# Fitting a nanobody to a helix-turn-helix regulator

A largely helical protein surface poses a mixed chemical problem. Its aromatic and aliphatic groups favor burial, while the charged and hydroxyl groups between them need partners if they give up water. Here that surface belongs to a helix-turn-helix transcriptional regulator from Latilactobacillus sakei, and the binder is a nanobody.

Target sequence: MAQEFLVGSANLKKIFKQETGTSIMTYFKTIKMDTAKEWLAGHQKSITEVANQLGFSSSHHFSTAFKKSTGLSPTDYYKQLITIK

Starting nanobody: QVQLVESGGGLVQAGGSLRLSCAASGSTSNILAMGWYRQAPGKQRELVAVIGRLGSTGYADSVEGRSTISSDNAKNTVYLQLSSLKPEDTAVYYCNAFRLPRGSRSRGDFYWGQGTQVTVSS

Predicted starting complex, target first:
Amino acid sequence: MAQEFLVGSANLKKIFKQETGTSIMTYFKTIKMDTAKEWLAGHQKSITEVANQLGFSSSHHFSTAFKKSTGLSPTDYYKQLITIK
Amino acid sequence: QVQLVESGGGLVQAGGSLRLSCAASGSTSNILAMGWYRQAPGKQRELVAVIGRLGSTGYADSVEGRSTISSDNAKNTVYLQLSSLKPEDTAVYYCNAFRLPRGSRSRGDFYWGQGTQVTVSS
Repeated sequence: MAQEFLVGSANLKKIFKQETGTSIMTYFKTIKMDTAKEWLAGHQKSITEVANQLGFSSSHHFSTAFKKSTGLSPTDYYKQLITIK
Repeated sequence: QVQLVESGGGLVQAGGSLRLSCAASGSTSNILAMGWYRQAPGKQRELVAVIGRLGSTGYADSVEGRSTISSDNAKNTVYLQLSSLKPEDTAVYYCNAFRLPRGSRSRGDFYWGQGTQVTVSS
């Protein structure tokens, strides 16, 4: 479960600043998208639940970030997992 | 412990391309993401690109559209393809890995390579 180190933790921001000196956002957003892939493949969370638990303000914002990072919308990613096999 | 070794840097003319490689060794099974940073003289180190264990990617705005990060999980290696290079891309490029150990005392550790110089001539 990846939410224990989610973006916005004061401890994570401190560690990241010490190690990189720049914004944490892109790095941890990429890790959050991998986490989203795992949660969608598990079939136990809706897209809205995934967006909320990853800290997105809406499922639309989550879907945009997910597509940018992965190349597919959350719906299309889920569909790819269950089609053809 | 994770060791990261970069390669592929060098001198290239503006408009050219380079592919950087970073091989990871050691305790690699808990690496969640690997990335590339760069640092030009007198500037702060900045993110270039990152790739997650499951293939999600992220890019800095300064290189979006001109770089591609990829991985070969069988070789524990990540690649950064740089194209349309400009003199302002001249920097030391550092490979980085984020590892989340099983211990409850740490929320993750970053590991860094030694860096590889990229010089873009006009």

All structures and effects on binding are computed, not measured, and reflect a prediction model's judgment of the interface. Residues are numbered sequentially along each chain, not by an antibody scheme. Each round mutates the parent sequence, the best nanobody so far.

## Round 1: L54M/G58L/F110Y

L54M/G58L/F110Y makes predicted binding much weaker. In the parent, CDR2 residue L54 lies against target D34, K37 and E38, neighboring G58 grazes target T26 and T30, and CDR3 residue F110 rests on target F16, E19, Y27 and F28. The variant has no reliable pose, so the loss cannot be traced to one mutation.

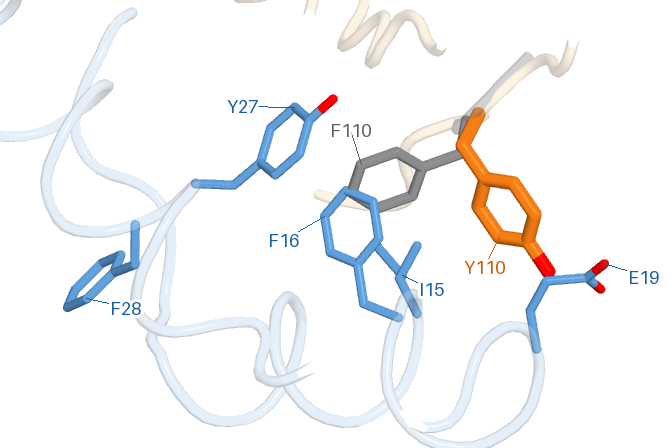
F110Y near target F16, E19, Y27 and F28, with the old side chain gray, the new one orange and target residues blue. Dashes in these pictures mark polar contacts in a single prediction; the text follows the consensus of the predictions, so the two can differ.

## Round 2: G35H/G58R/R107Y

With G35H/G58R/R107Y, the nanobody is a much poorer predicted binder. CDR1 residue G35 originally skims target Y27, and CDR3 residue R107 skims target N11 and L12. Replacing two glycines with large residues may crowd the interface, but no dependable pose emerges to confirm this.

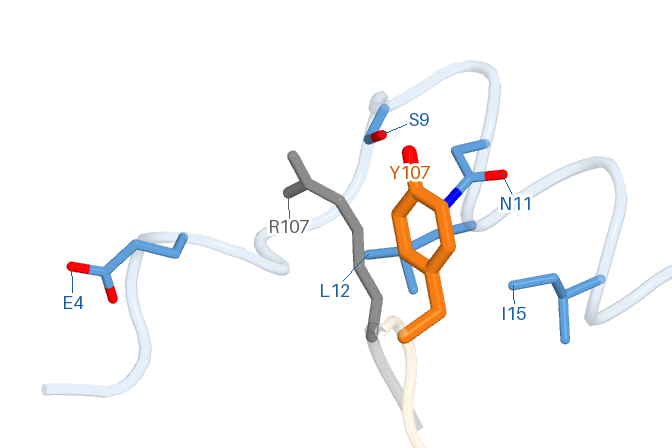
R107Y, overlaid on the parent pose, near target N11 and L12.

## Round 3: R53L/L54F/R107K

R53L/L54F/R107K is predicted to weaken binding. CDR2 positions 53 and 54 keep their backbone hydrogen bonds to target D34, but F54 lacks leucine's bond to target K37, and K107 finds no steady partner. The pose shifts, and binder T57 loses a hydrogen bond to target S69. The new side chains may seat CDR2 less well.

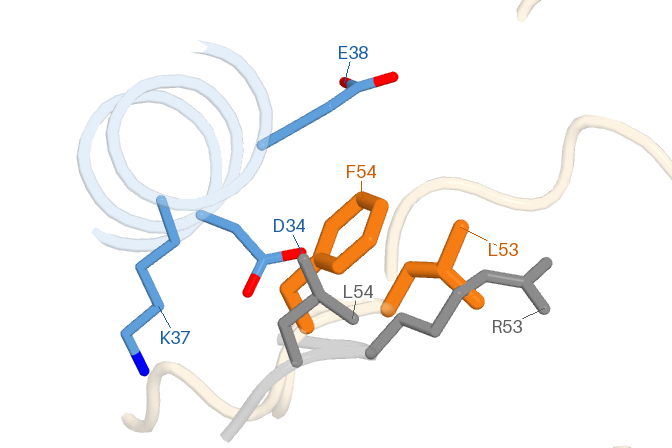
R53L/L54F beside target D34, K37 and E38.

## Round 4: N96V/F98I/F110D

Predicted binding is far weaker for N96V/F98I/F110D. All three parent CDR3 residues touch target Y27: N96 hydrogen-bonds to it, while both phenylalanines pack against it and target F28. The variant cannot be placed confidently. Removing two rings and a polar partner, while adding a carboxylate near target E19, plausibly spoils this patch.

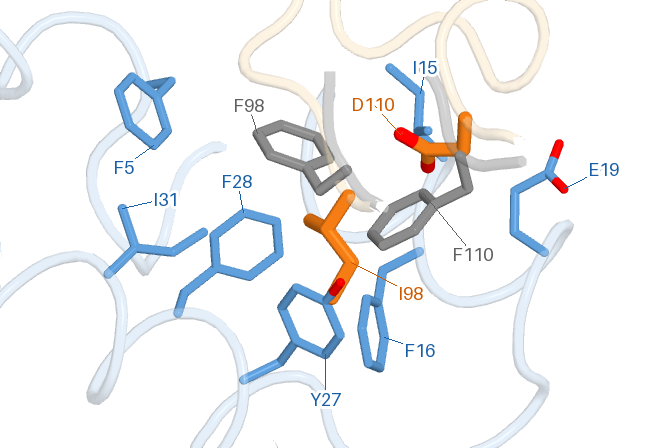
F98I/F110D, overlaid on the parent pose, near target F16, E19, Y27 and F28.

## Round 5: G58L/F98L/F110A

G58L/F98L/F110A gives a much poorer predicted binder. L58 gains packing on target T26 and K29, but L98 trades target F28 and I31 for I24, and A110 reaches only target F16. Binder Y37 and N96 also lose packing. Thinner coverage of the aromatic patch probably outweighs the gain in CDR2.

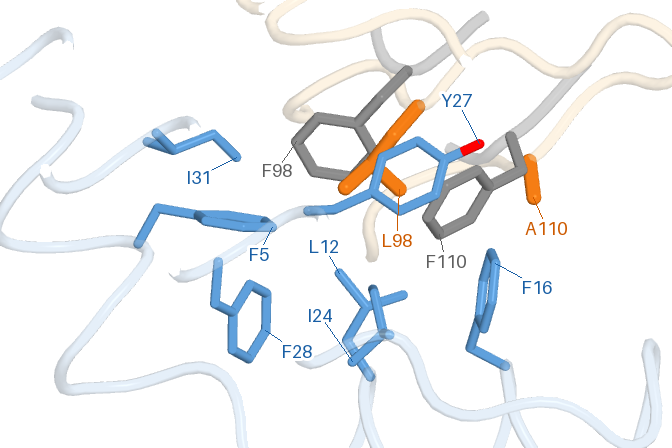
F98L/F110A among target F16, I24, Y27, F28 and I31.

## Round 6: T57W

T57W is predicted to strengthen binding. Threonine at this CDR2 position hydrogen-bonds only to target S69. Tryptophan keeps the main-chain bonds there, adds a bond to the backbone of target K68, and packs across target S69, T70 and G71. The broad indole appears well suited to covering this helix end. The variant becomes the parent sequence.

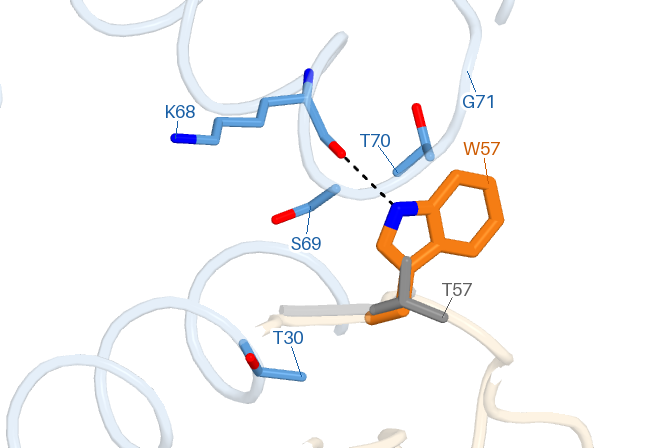
T57W beside target K68, S69, T70 and G71.

## Round 7: L32V/L54N/F110M

For L32V/L54N/F110M, predicted binding is much weaker. In the current parent, CDR1 residue L32 packs on target I31, L54 lies along target D34, K37 and E38, and F110 meets target F16 and Y27. Lost nonpolar contact could be responsible, although the variant's pose is too uncertain to say where.

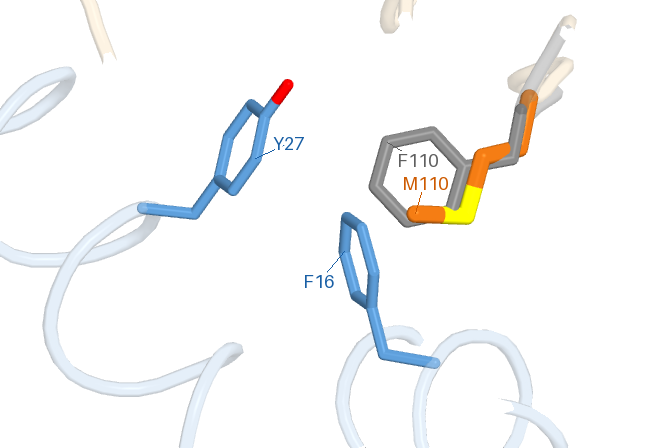
F110M, overlaid on the parent pose, near target F16 and Y27.

## Round 8: G52R/G55N/W57T

G52R/G55N/W57T is predicted to weaken binding greatly, and no trustworthy pose results. Besides removing the indole, it replaces two CDR2 glycines that brush the target around D34. These may provide clearance or backbone flexibility, but their roles are not tested separately.

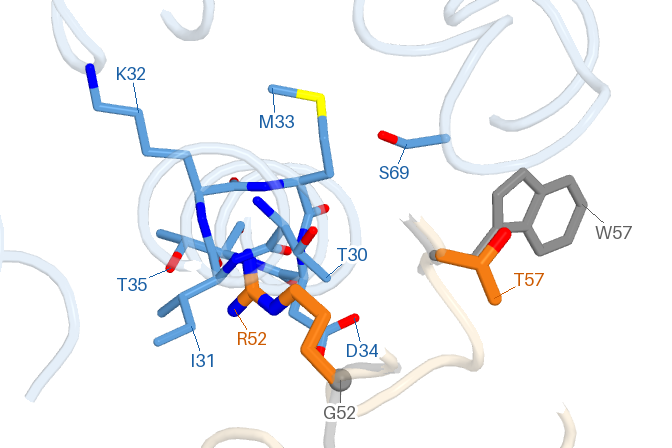
G52R/W57T, overlaid on the parent pose, near target T30, D34 and S69.

## Round 9: T28I/W57T/G58T

T28I/W57T/G58T yields a poorer predicted binder. CDR1 position 28 makes no steady contact either way. T58 gains a hydrogen bond to target T30, and a few contacts appear elsewhere, but T57 gives up the bond to target K68 and the packing on target S69 through G71. Given round 6, losing tryptophan is the likeliest cause.

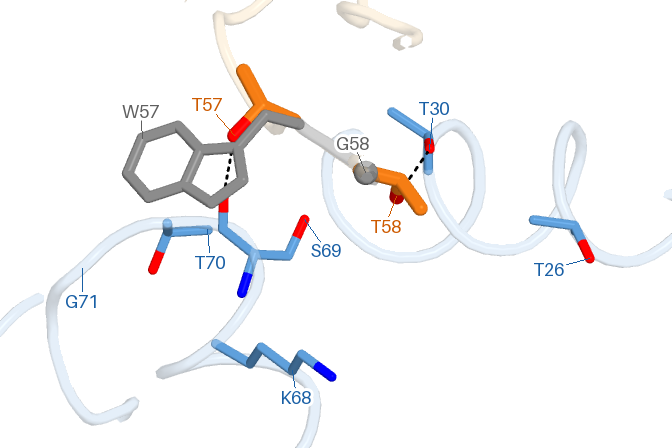
W57T/G58T near target T30, K68, S69, T70 and G71.

## Round 10: W57S

W57S alone makes predicted binding far weaker. Serine preserves the main-chain hydrogen bonds to target S69, yet loses the indole's packing and its bond to target K68. A new bond from binder A33 to target Y27 does not compensate. Position 57 seems to depend on its side chain as well as its backbone.

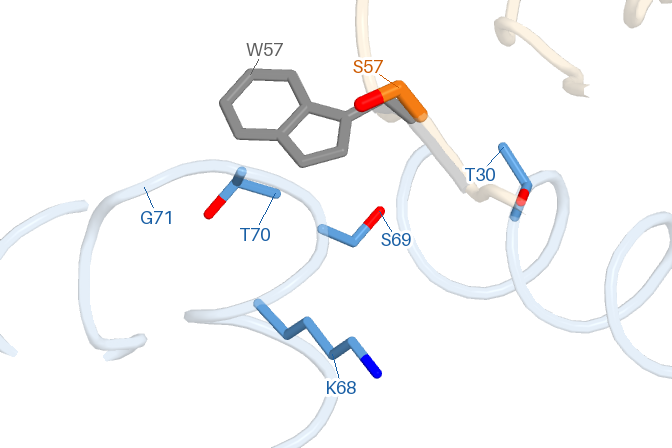
W57S beside target K68, S69, T70 and G71.

## Round 11: G58N/G108Y/F110L

With G58N/G108Y/F110L, predicted binding is stronger. N58 bridges the hydroxyl-bearing target residues T30 and S69 with hydrogen bonds. In CDR3, where G108 only grazed target I15, Y108 packs on target L12, I15 and F16 and bonds to the F16 backbone. L110 touches target F16 and E19 instead of F16 and Y27, and framework Y37 gains a bond to target T22.

The new ring may offset the one removed, though individual credit cannot be assigned. All three mutations enter the parent sequence.

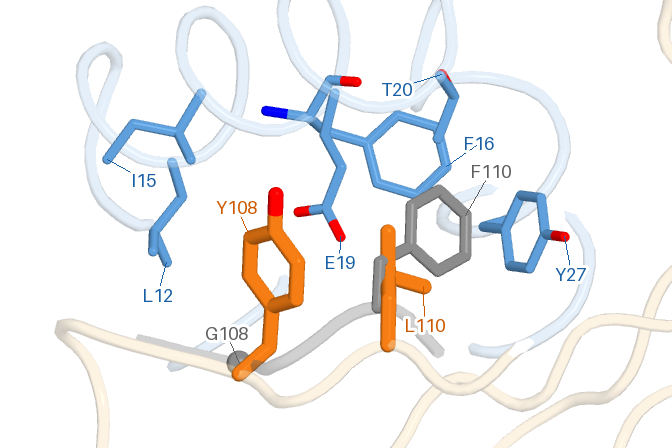
G108Y/F110L near target L12, I15, F16, E19 and Y27.

## Round 12: S56N

S56N produces a much poorer predicted binder. CDR2 residue S56 sits against target M33 and hydrogen-bonds repeatedly to target D34. Asparagine reaches further, to target K37 and S69, but the pose shifts and binder W57 loses its bond to target K68, one bond to S69 and its packing on T70. The larger side chain apparently gains contacts at its neighbor's expense.

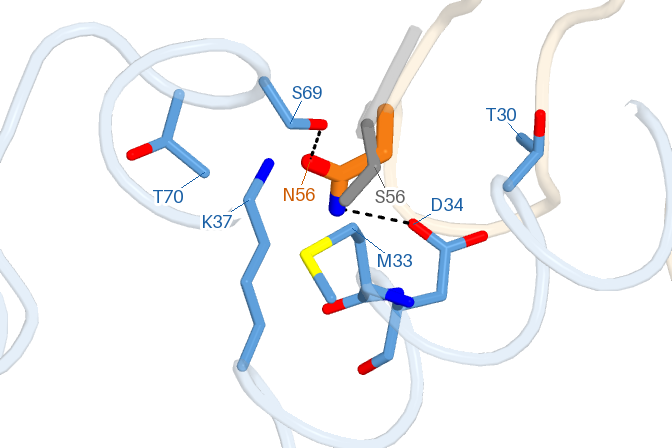
S56N among target M33, D34, K37 and S69.

## Round 13: L54D/W57T/Y108G

L54D/W57T/Y108G is predicted to weaken binding severely. It removes the rings covering target S69 through G71 and target L12, I15 and F16, and introduces a carboxylate where leucine met target D34 and E38. Lost packing and charge repulsion are both plausible, but the pose is unresolved.

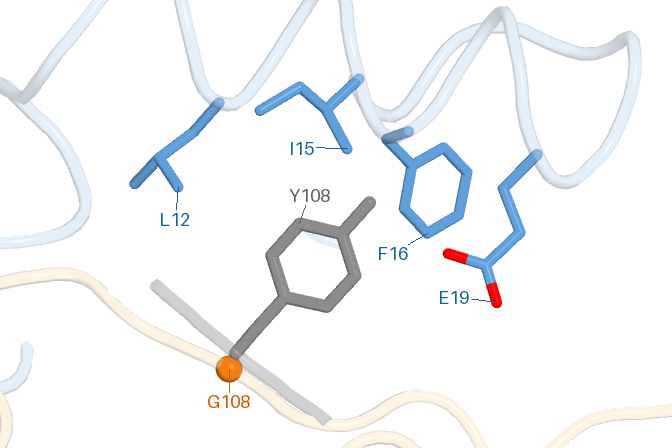
Y108G, overlaid on the parent pose, near target L12, I15 and F16.

## Round 14: T28I/N30S/S106N

T28I/N30S/S106N gives a better predicted binder. Neither CDR1 position holds a steady contact before or after. In CDR3, S106 only brushed target L12, whereas N106 hydrogen-bonds to target S9, as does the backbone of binder R105. Binder Y108 and L110 each lose a contact with target F16. Securing the target loop may explain the gain, though indirect CDR1 effects remain possible. All three mutations are carried forward.

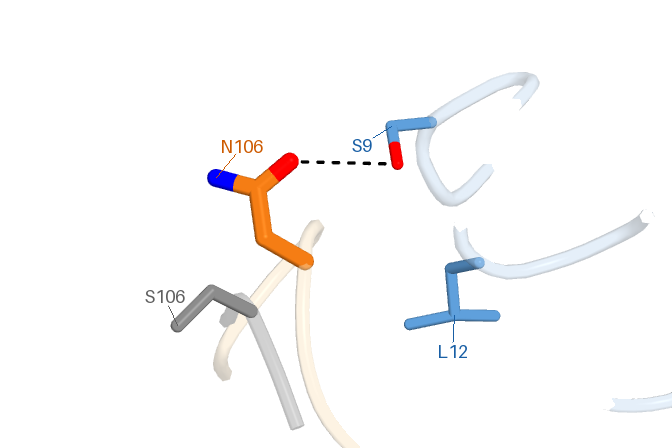
S106N near target S9 and L12.

## Round 15: N106D

N106D leaves predicted binding essentially unchanged. Aspartate keeps the hydrogen bond to target S9, suggesting that either an amide or a carboxylate can serve here. The parent sequence retains asparagine.

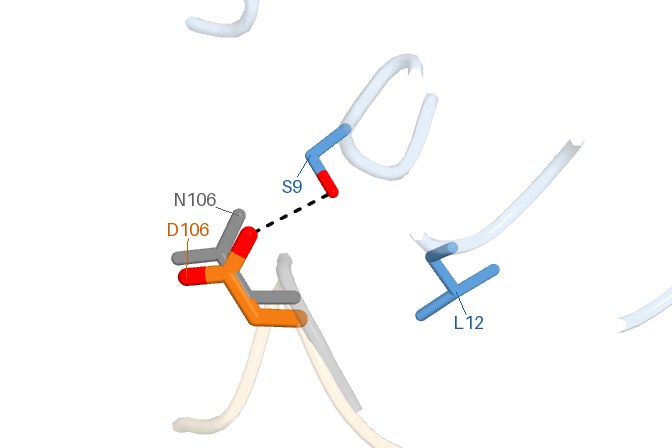
N106D near target S9 and L12.

## Round 16: S56G/N96S/L110Y

Predicted binding is much weaker with S56G/N96S/L110Y. The mutations remove the hydroxyl facing target D34, shorten the partner of target Y27, and enlarge a residue that now only skims target F16, E19 and T20. Without a credible pose, their effects cannot be separated.

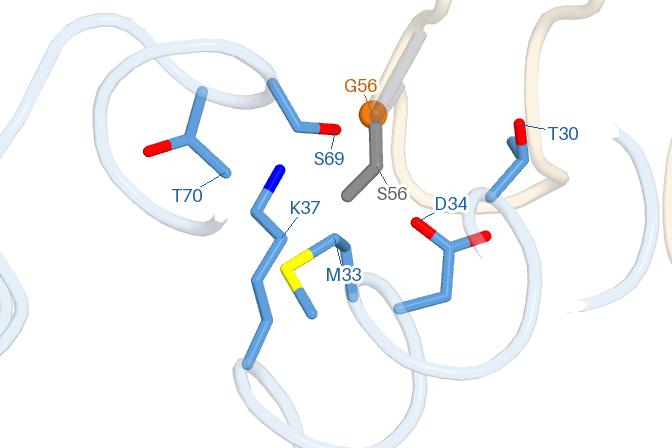
S56G, overlaid on the parent pose, near target M33 and D34.

## What this target wants

The best design comes from round 14 and carries T28I/N30S/T57W/G58N/S106N/G108Y/F110L. Its modelled interface is confident, and it is a far better predicted binder than the starting nanobody.

Final nanobody: QVQLVESGGGLVQAGGSLRLSCAASGSISSILAMGWYRQAPGKQRELVAVIGRLGSWNYADSVEGRSTISSDNAKNTVYLQLSSLKPEDTAVYYCNAFRLPRGSRNRYDLYWGQGTQVTVSS

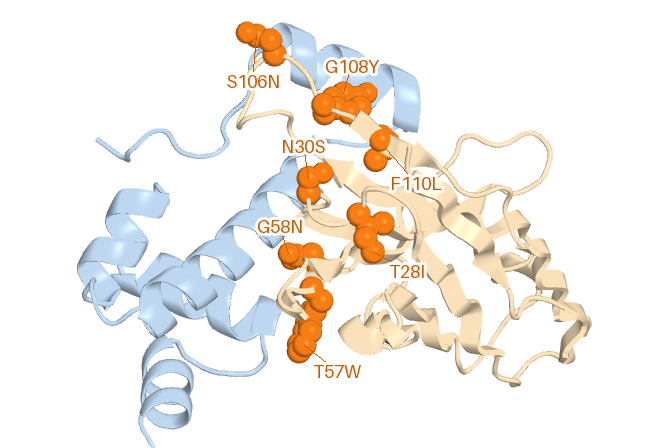
The whole final complex, with the target pale blue, the binder pale orange and side chains that differ from the start as orange spheres.

In CDR2, the predictions favor tryptophan at 57, covering target S69 through G71, and serine at 56, bonded to target D34. Single mutations support both choices. With less direct evidence, they favor leucine at 54 along target D34, K37 and E38, and asparagine at 58 between target T30 and S69.

In CDR3, they favor aromatic coverage of the nonpolar patch: binder F98 on target F16, I24, Y27 and I31, and binder Y108 on target L12, I15 and F16. Leucine is acceptable at 110 alongside Y108. Polar partners complete the fit, with binder N96 at target Y27, asparagine or aspartate at 106 beside target S9, and binder R105 in a salt bridge with target E4. Framework Y37 and W112 hydrogen-bond to target T22 and E19, respectively.

The predictions argue against shrinking position 57 or enlarging 56 to asparagine. Combinations that strip rings from CDR3 without replacement, replace L54, or put bulky residues at glycines 35, 52 or 58 also fare poorly, though their individual costs remain unknown.